The target is an ASCH domain-containing protein from Leptospira.

Target sequence: MILSFRKYIQYLGPTSFKEKILAGEKIHSIRRDEKDRWRSGRKIQMAYGVRTKYYECFASPLCSGAEKIKIKWTGRDYKLPLGSIPEIFIEGKKLSYEECEELSQNDGFESFSDFCIYFDHDFEGKIIHWTEKRYSK

Starting minibinder sequence: MSESEKKHLEKIMKHQVLKELAEIKERNGGKLSEETIRSVAEEYAEGYKPFLDVSTDELVDEIRKFYR

Modelled complex:
Amino acid sequence: MILSFRKYIQYLGPTSFKEKILAGEKIHSIRRDEKDRWRSGRKIQMAYGVRTKYYECFASPLCSGAEKIKIKWTGRDYKLPLGSIPEIFIEGKKLSYEECEELSQNDGFESFSDFCIYFDHDFEGKIIHWTEKRYSK
Amino acid sequence: MSESEKKHLEKIMKHQVLKELAEIKERNGGKLSEETIRSVAEEYAEGYKPFLDVSTDELVDEIRKFYR
């Protein structure tokens, strides 16, 4: 099953996600998965330029599992300090600030602030894993 | 609040200022007035004031550098 990656994110610049995945620095991806299609044993075809002439499949690991994630910005005002910090829940458990930094770096962002620049909206989906790392047990 | 959390607040505040101004600019045919820049900068600087030491004037100067 194809998993597409961005080479560039507005306001953040180049992602280097291929390089980070190959180096073992990006160890998961966060996607919508309403139909629970990502599960242990599913082949992940990691690609740039899907449906373009620049298509590049750069890795094909096995999915090792998925964890539910919810990012909640509802009621936040960006013009106030608390409005710049969303609530993040993995399998229903709220993360601490330090856990949010860990999640962000494991997803290939340099910091939680960079993660929040990309995930600047309410989100519900899955952490798609291809290592043994888990946030819930 | 930790220094890491303050750096987060500052980075997100500056990003949201630029994003809001970009949206206003698009709605106004690619134009931003000085009054609009100052109004948006003031709202964010005042809202973050307990935690950040960035004044309205400093934020306006950074906005001007971005659009130079």
């Amino acid at each position: 099953m194809i998993l597409s990656f961005r080479k560039y994110i507005q306001y953040l610049g180049p992602t280097s996600f291929k390089e980070k995945i190959l180096a073992g620095e990006k160890i998961h991806s966060i996607r919508r998965d309403e139909k629970d299609r990502w599960r242990s044993g599913r082949k992940i075809q990691m690609a740039y330029g899907v449906r373009t002439k620049y298509y590049e499949c750069f890795a094909s690991p096995l999915c090792s599992g998925a964890e539910k994630i919810k990012i909640k910005w509802t009621g936040r005002d960006y013009k106030l300090p608390l409005g710049s910090i969303p609530e993040i829940f993995i399998e229903g458990k709220k993360l601490s600030y330090e856990e949010c930094e860990e999640l962000s770096q494991n997803d290939g962002f340099e910091s939680f602030s960079d993660f929040c620049i990309y995930f600047d909206h309410d989100f519900e989906g899955k952490i798609i894993h291809w290592t043994e790392k888990r946030y819930s047990k | 609040m930790s220094e890491s959390e303050k750096k987060h607040l500052e980075k997100i505040m500056k990003h949201q200022v630029l994003k809001e101004l970009a949206e206003i600019k698009e709605r106004n045919g690619g134009k931003l007035s000085e009054e609009t820049i100052r109004s948006v900068a003031e709202e964010y600087a005042e809202g973050y004031k307990p935690f950040l030491d960035v004044s309205t004037d400093e934020l306006v100067d950074e906005i001007r550098k971005f659009y130079r």

All structures and binding effects described here are computed predictions, and none has been measured in a laboratory.

The starting design is our first template, the design to which substitutions are applied and against which they are judged. In its second helix, Tyr48 hydrogen-bonds to the backbone of target Tyr78 and rests against target Tyr78, Lys79, Leu80, Pro81 and Ser84. True or false: Y48T makes the design a weaker binder?

True, it is predicted to become weaker. Thr48 keeps no steady contact with the target, probably because it is too short to reach the loop that tyrosine covers. Binder Leu9 and Gln16 also lose contacts, although binder His8 gains a hydrogen bond to target Ser113. The template stays.

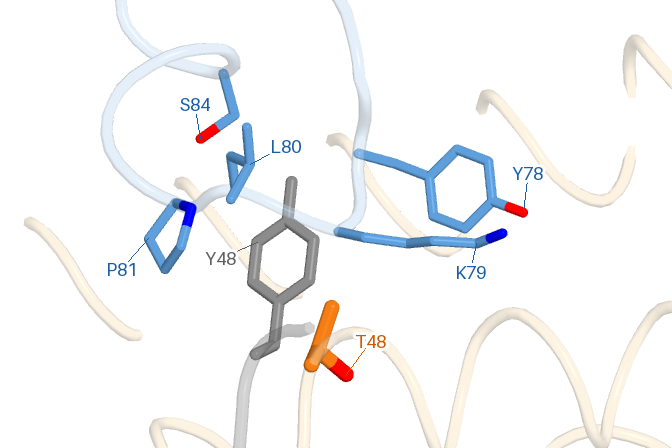
Y48T near target Tyr78 to Pro81 and Ser84, with the old side chain in gray, the new one in orange and target residues in blue. The close-ups each come from a single predicted structure, whose polar contacts are dashed; the discussion ignores those that don't recur across predictions.

Binder Ser4 grazes target Tyr97, binder Glu20 forms a salt bridge with target Lys79, and binder Tyr44 lies against target Tyr78 and Lys79. Assuming the S4T/E20A/Y44N variant were built, would it beat the template?

Probably not; it is predicted to fall far short and is dropped. No reliable bound arrangement emerges. Removing both a charge and an aromatic ring around target Lys79 may be responsible, but the three substitutions cannot be judged separately.

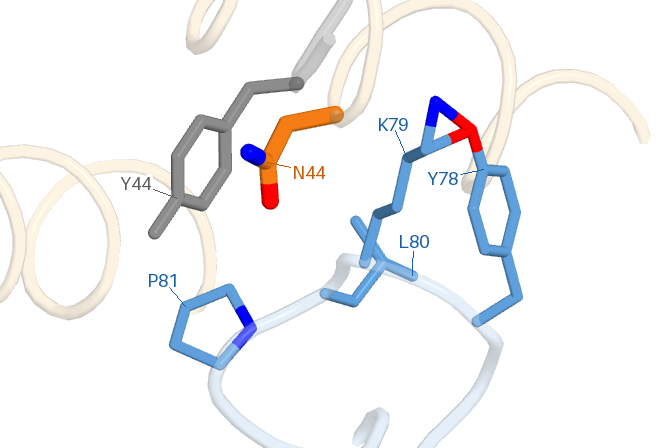
Y44N beside target Tyr78, Lys79, Leu80 and Pro81.

Binder Lys19 and Glu20 form salt bridges with target Asp120 and Lys79, respectively, while binder Tyr48 covers the loop around target Tyr78. Does K19R/E20Q/Y48F help or hurt?

It hurts predicted binding badly, so the template is unchanged. The binder can no longer be placed with confidence. Each substitution looks conservative, yet together they reshape one charged group, neutralize another and remove a hydroxyl, which may disturb too many polar contacts at once.

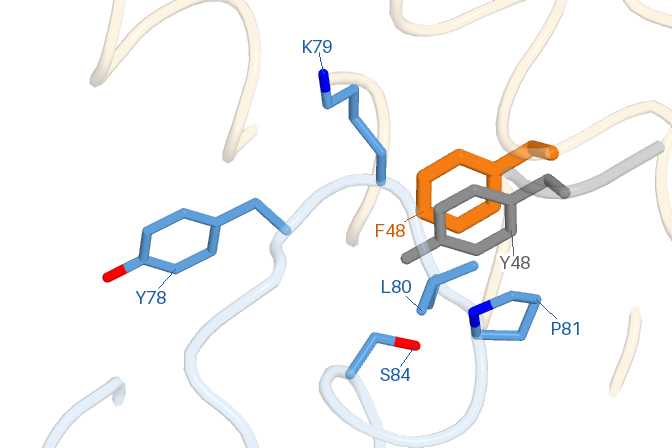
Y48F with target Tyr78 to Pro81 and Ser84.

In the binder's first helix, His15 sits against target Tyr11 and Ile117. Does H15K weaken or strengthen the association?

It weakens the modelled association greatly, leaving no dependable pose, and is discarded. The aromatic and aliphatic surface here probably suits a flat ring better than a flexible chain ending in a positive charge.

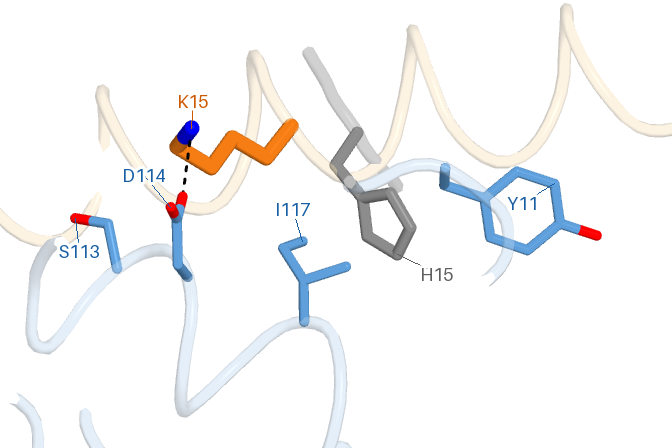
H15K among target Tyr11, Ser113, Asp114 and Ile117.

Binder Lys11 touches target Ser113 and Ile117 and forms a salt bridge with Asp114. Binder Gln16 and Tyr44 both meet target Tyr78, and Tyr44 also reaches target Lys79. Suppose K11S/Q16M/Y44W were introduced. What would happen to binding?

It would be expected to weaken sharply, and the template stands. With the bound position uncertain, no contacts can explain the result. The missing lysine charge and the bulk of tryptophan are both possible causes.

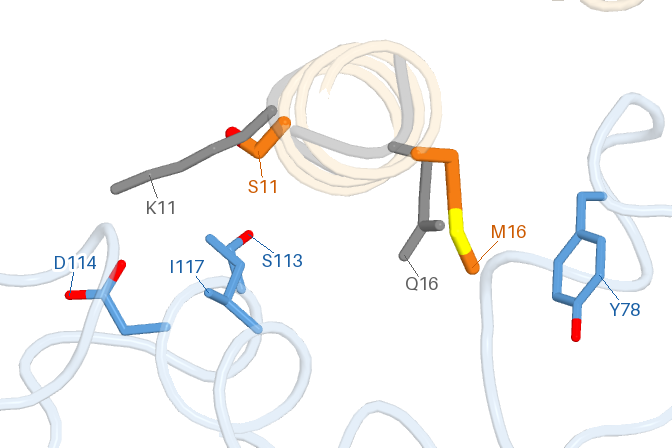
K11S and Q16M with target Tyr78, Ser113, Asp114 and Ile117.

Ile12, in the binder's first helix, contacts target Ser84 and Ser113. Is the I12M variant better, worse, or the same as the template?

Better, by prediction, and it becomes the new template. Met12 keeps both serine contacts and extends to target Cys116 and Ile117. Its longer, unbranched side chain probably fits this largely nonpolar patch more fully. Elsewhere, binder His8 gains a hydrogen bond to target Ser113, while binder Lys11 and Tyr48 stop packing against target Ile117 and Tyr78, respectively.

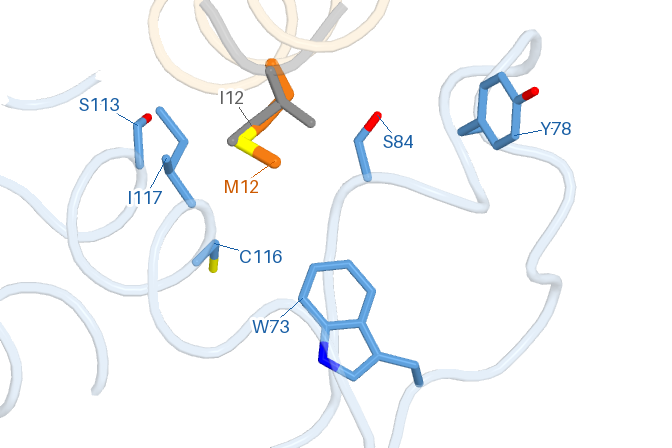
I12M with target Trp73, Tyr78, Ser84, Ser113, Cys116 and Ile117.

Glu20, farther along the same binder helix, pairs with the positive charge of target Lys79. True or false: E20D weakens binding?

False; predicted binding barely shifts, and the template keeps Glu20. The shorter aspartate only brushes Lys79. Losing the salt bridge at so little cost suggests that it contributes little, as is common for charge pairs exposed to water.

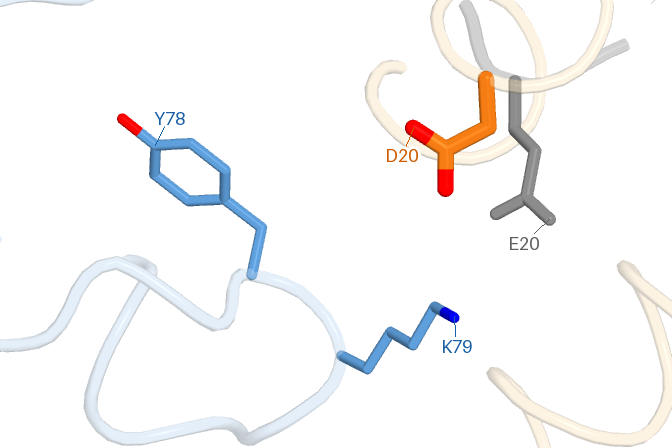
E20D next to target Tyr78 and Lys79.

Binder Lys11 contacts target Ser113 and Asp114, binder Met12 lies among target Ser84, Ser113, Cys116 and Ile117, and binder His15 meets target Tyr11 and Ile117. If K11E/M12R/H15Q were built, would it outperform the template?

Probably not; it is computed to be far worse, with no convincing bound structure, and is set aside. Glutamate may repel Asp114, arginine brings charge to a largely nonpolar patch, and glutamine removes a ring. Any of these could contribute.

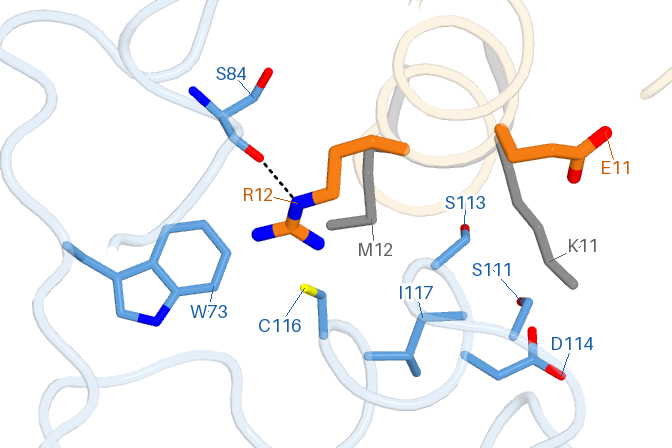
M12R and K11E near target Ser84, Ser113, Asp114, Cys116 and Ile117.

In the current template, binder Tyr48 hydrogen-bonds to target Ser84 and the Tyr78 backbone while lying across Lys79, Leu80 and Pro81. Does Y48E help or hurt?

It hurts in the prediction, so tyrosine stays. Glu48 makes only glancing contact with target Leu80, and binder Phe51 loses its contact with target Pro81. Even with a target lysine nearby, a negative charge apparently cannot replace the broad tyrosine side chain.

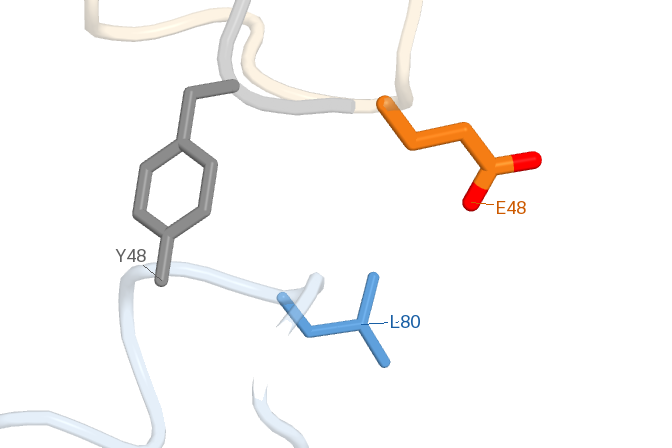
Y48E near target Leu80, with the old binder laid onto the new pose.

Binder Met12 and His15 share target Ile117 and also reach target Cys116 and Tyr11, respectively, while binder Glu20 pairs with target Lys79. Does M12I/H15R/E20R weaken or strengthen the association?

It weakens the predicted association severely and is not kept. No trustworthy pose remains to inspect. The variant undoes the favorable methionine, puts a positive chain at position 15 as H15K does, and may repel Lys79, though the share of each is unknown.

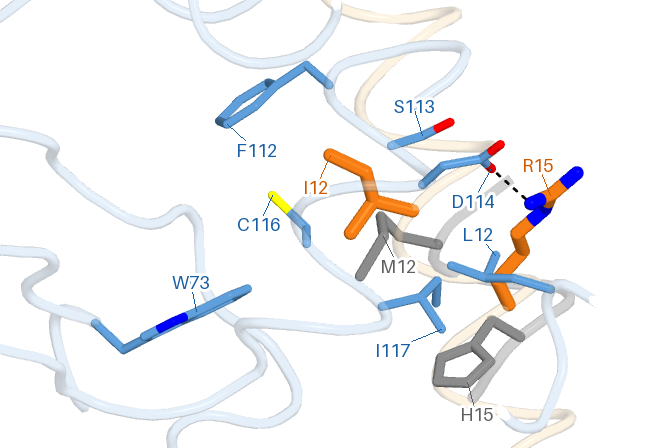
M12I and H15R near target Trp73, Ser113, Asp114, Cys116 and Ile117.

Near the start of the binder's first helix, Glu5 leans on target Tyr97. Suppose E5D were introduced. How would binding respond?

It would be expected to weaken greatly, so Glu5 remains. Asp5 has no lasting target contact, and a backbone hydrogen bond between binder Ser4 and target Tyr97 disappears. Binder Leu9 and Met12 lose target Ile85 and Ser113, respectively, although binder Lys11 regains target Ile117. Since the charge is unchanged, aspartate's shorter reach or lower helix propensity is the likelier cause.

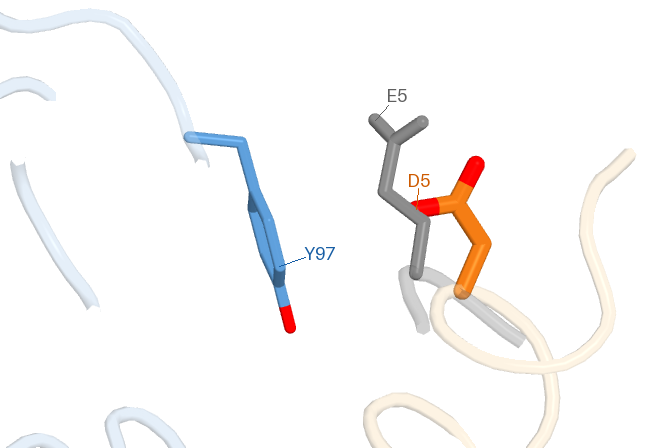
E5D beside target Tyr97.

Binder Leu9 touches target Pro81 and Ile85, binder Lys11 meets target Ser113 and Asp114, and binder Tyr48 spans the target's Tyr78 loop. Is L9Y/K11D/Y48I better, worse, or the same as the template?

Worse, as modelled, and the template holds. Tyr9 adds a contact with target Ser84, and Asp11 hydrogen-bonds to target Ser113. However, the Asp114 salt bridge is gone, binder His8 loses its bond to Ser113, and Ile48 finds no stable partner. The loss at position 48 echoes Y48T and may outweigh the gains, but it is not isolated here.

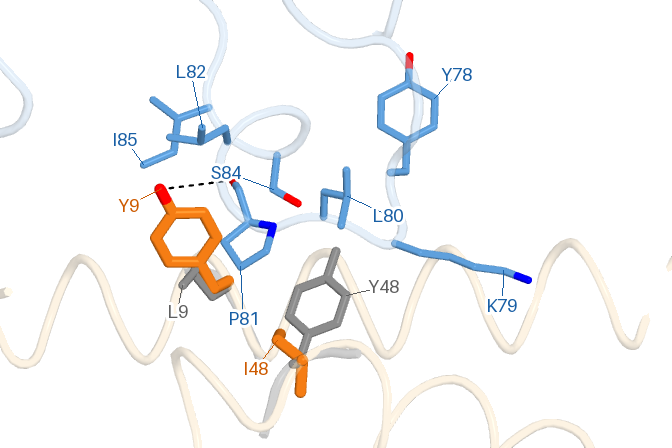
Y48I and L9Y with target Tyr78 to Leu82, Ser84 and Ile85.

Binder His15 still rests on target Tyr11 and Ile117. True or false: H15F makes the design a weaker binder?

False; computed binding hardly moves, and the substitution is not adopted. Phe15 keeps both contacts and adds target Asp120. Binder Lys11 and Leu18 pick up target Ile117 and Tyr11, respectively, but binder Met12 loses Ile117 and binder His8 loses its hydrogen bond to target Ser113. Another ring seems acceptable here, with gains and losses roughly cancelling.

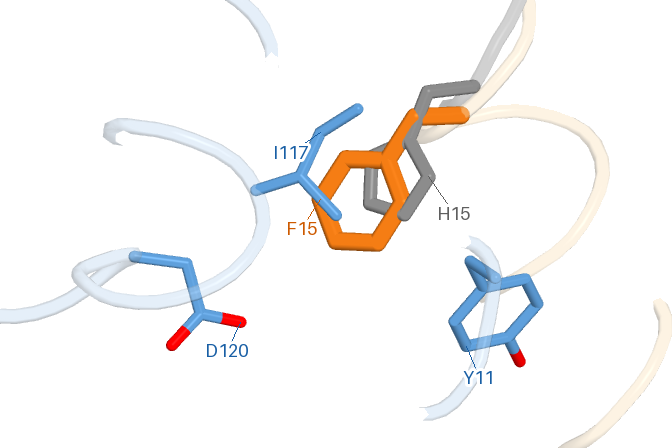
H15F with target Tyr11, Ile117 and Asp120.

While binder His15 meets target Tyr11 and Ile117, the binder's second helix carries Ala45, which has no steady target contact, and Phe51, which touches target Pro81. Assuming H15Y/A45L/F51Y were built, would it beat the template?

Most likely, yes; predicted binding improves, and all three substitutions enter the template. Tyr15 keeps the histidine's contacts and both touches and hydrogen-bonds to target Asp120. Leu45 still lacks a steady target partner, and Tyr51 stays on Pro81. Binder Lys11 and Leu18 gain the same contacts as with H15F, while binder Glu20 loses its salt bridge and binder Tyr48 its bond to target Ser84. The comparison with phenylalanine makes the Tyr15 hydroxyl a plausible contributor, but no single substitution can take the credit.

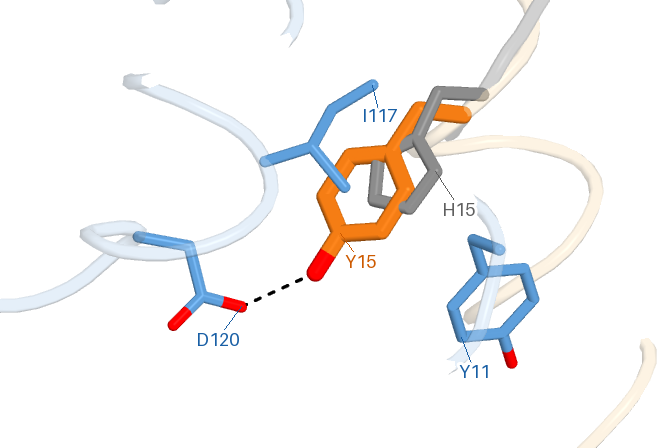
H15Y with target Tyr11, Ile117 and Asp120.

Leu18, in the binder's first helix, now lies against target Tyr11. Does L18M help or hurt?

Neither, according to the prediction, and leucine is retained. Met18 only skims Tyr11, which suggests that close packing at this position matters little.

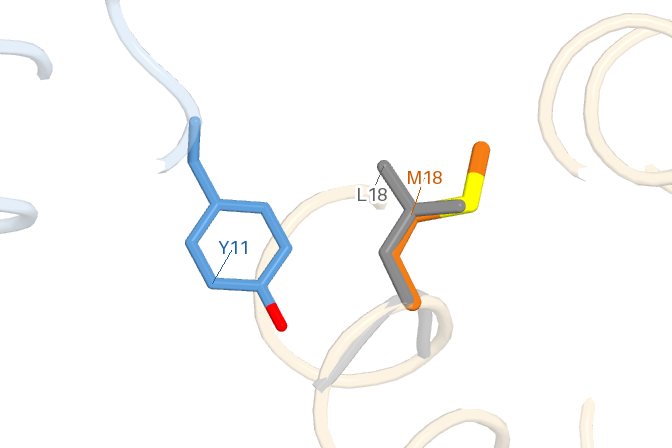
L18M beside target Tyr11.

Binder Tyr48 retains its hydrogen bond to the backbone of target Tyr78 and its contacts with Lys79, Leu80 and Pro81. Does Y48N weaken or strengthen the association?

It weakens the computed association, and the template keeps tyrosine. Asn48 reaches only Pro81, and binder Tyr44 loses contact with target Tyr78. Asparagine can form hydrogen bonds, but it seems to lack the length and surface needed to span this loop.

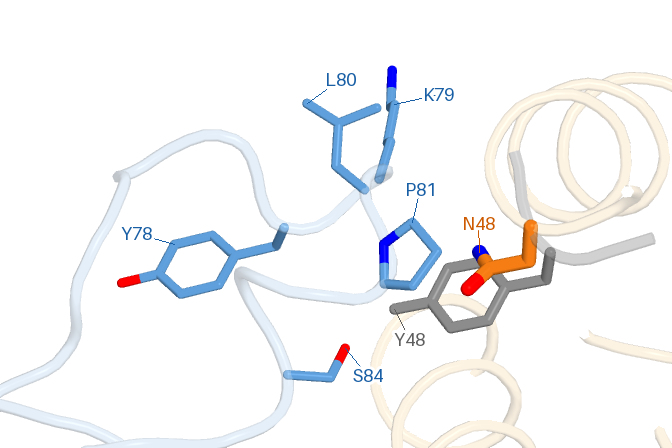
Y48N with target Tyr78 to Pro81 and Ser84.

From the binder's third helix, Phe66 touches target Tyr11. Suppose F66Y were introduced. What would happen to binding?

Little change is predicted, so Phe66 stays. Tyr66 makes the same contact, suggesting that the ring does the work and the hydroxyl adds little.

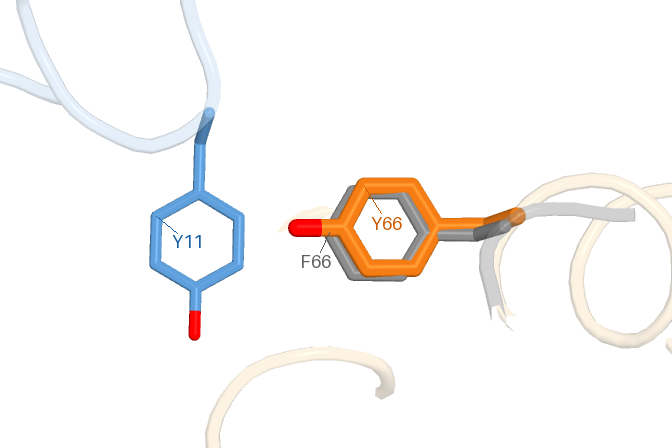
F66Y beside target Tyr11.

The best design overall carries I12M/H15Y/A45L/F51Y. It is predicted to bind far better than the starting design, and its interface is modelled with confidence.

Final sequence: MSESEKKHLEKMMKYQVLKELAEIKERNGGKLSEETIRSVAEEYLEGYKPYLDVSTDELVDEIRKFYR

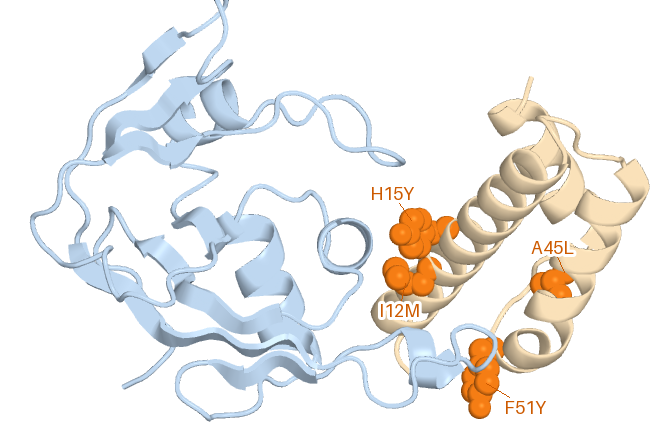
The whole final complex, with the target in pale blue, the binder in pale orange and side chains that differ from the start as orange spheres.

For this target, the predictions favor a binder whose first helix supplies most of the interface. They prefer glutamate to aspartate at position 5, against target Tyr97, and a long, flexible, nonpolar methionine at position 12, reaching target Cys116 and Ile117. Position 15 suits a ring against target Tyr11 and Ile117, with tyrosine also able to hydrogen-bond to Asp120. The best design retains binder His8 and Leu9 near target Ile85, and binder Lys11 and Lys19 opposite target Asp114 and Asp120, though none of these is tested alone. On the second helix, the predictions favor Tyr48, whose ring covers target Lys79 to Pro81 while it bonds to the Tyr78 backbone.

Binder positions 18, 20 and 66 tolerate the conservative substitutions tried, without predicted gain. The changes to avoid are a shorter side chain at position 5, a flexible positive one at position 15, and a smaller, nonaromatic one at position 48. Combinations that strip several established contacts also fare poorly in the predictions, even when each substitution looks mild.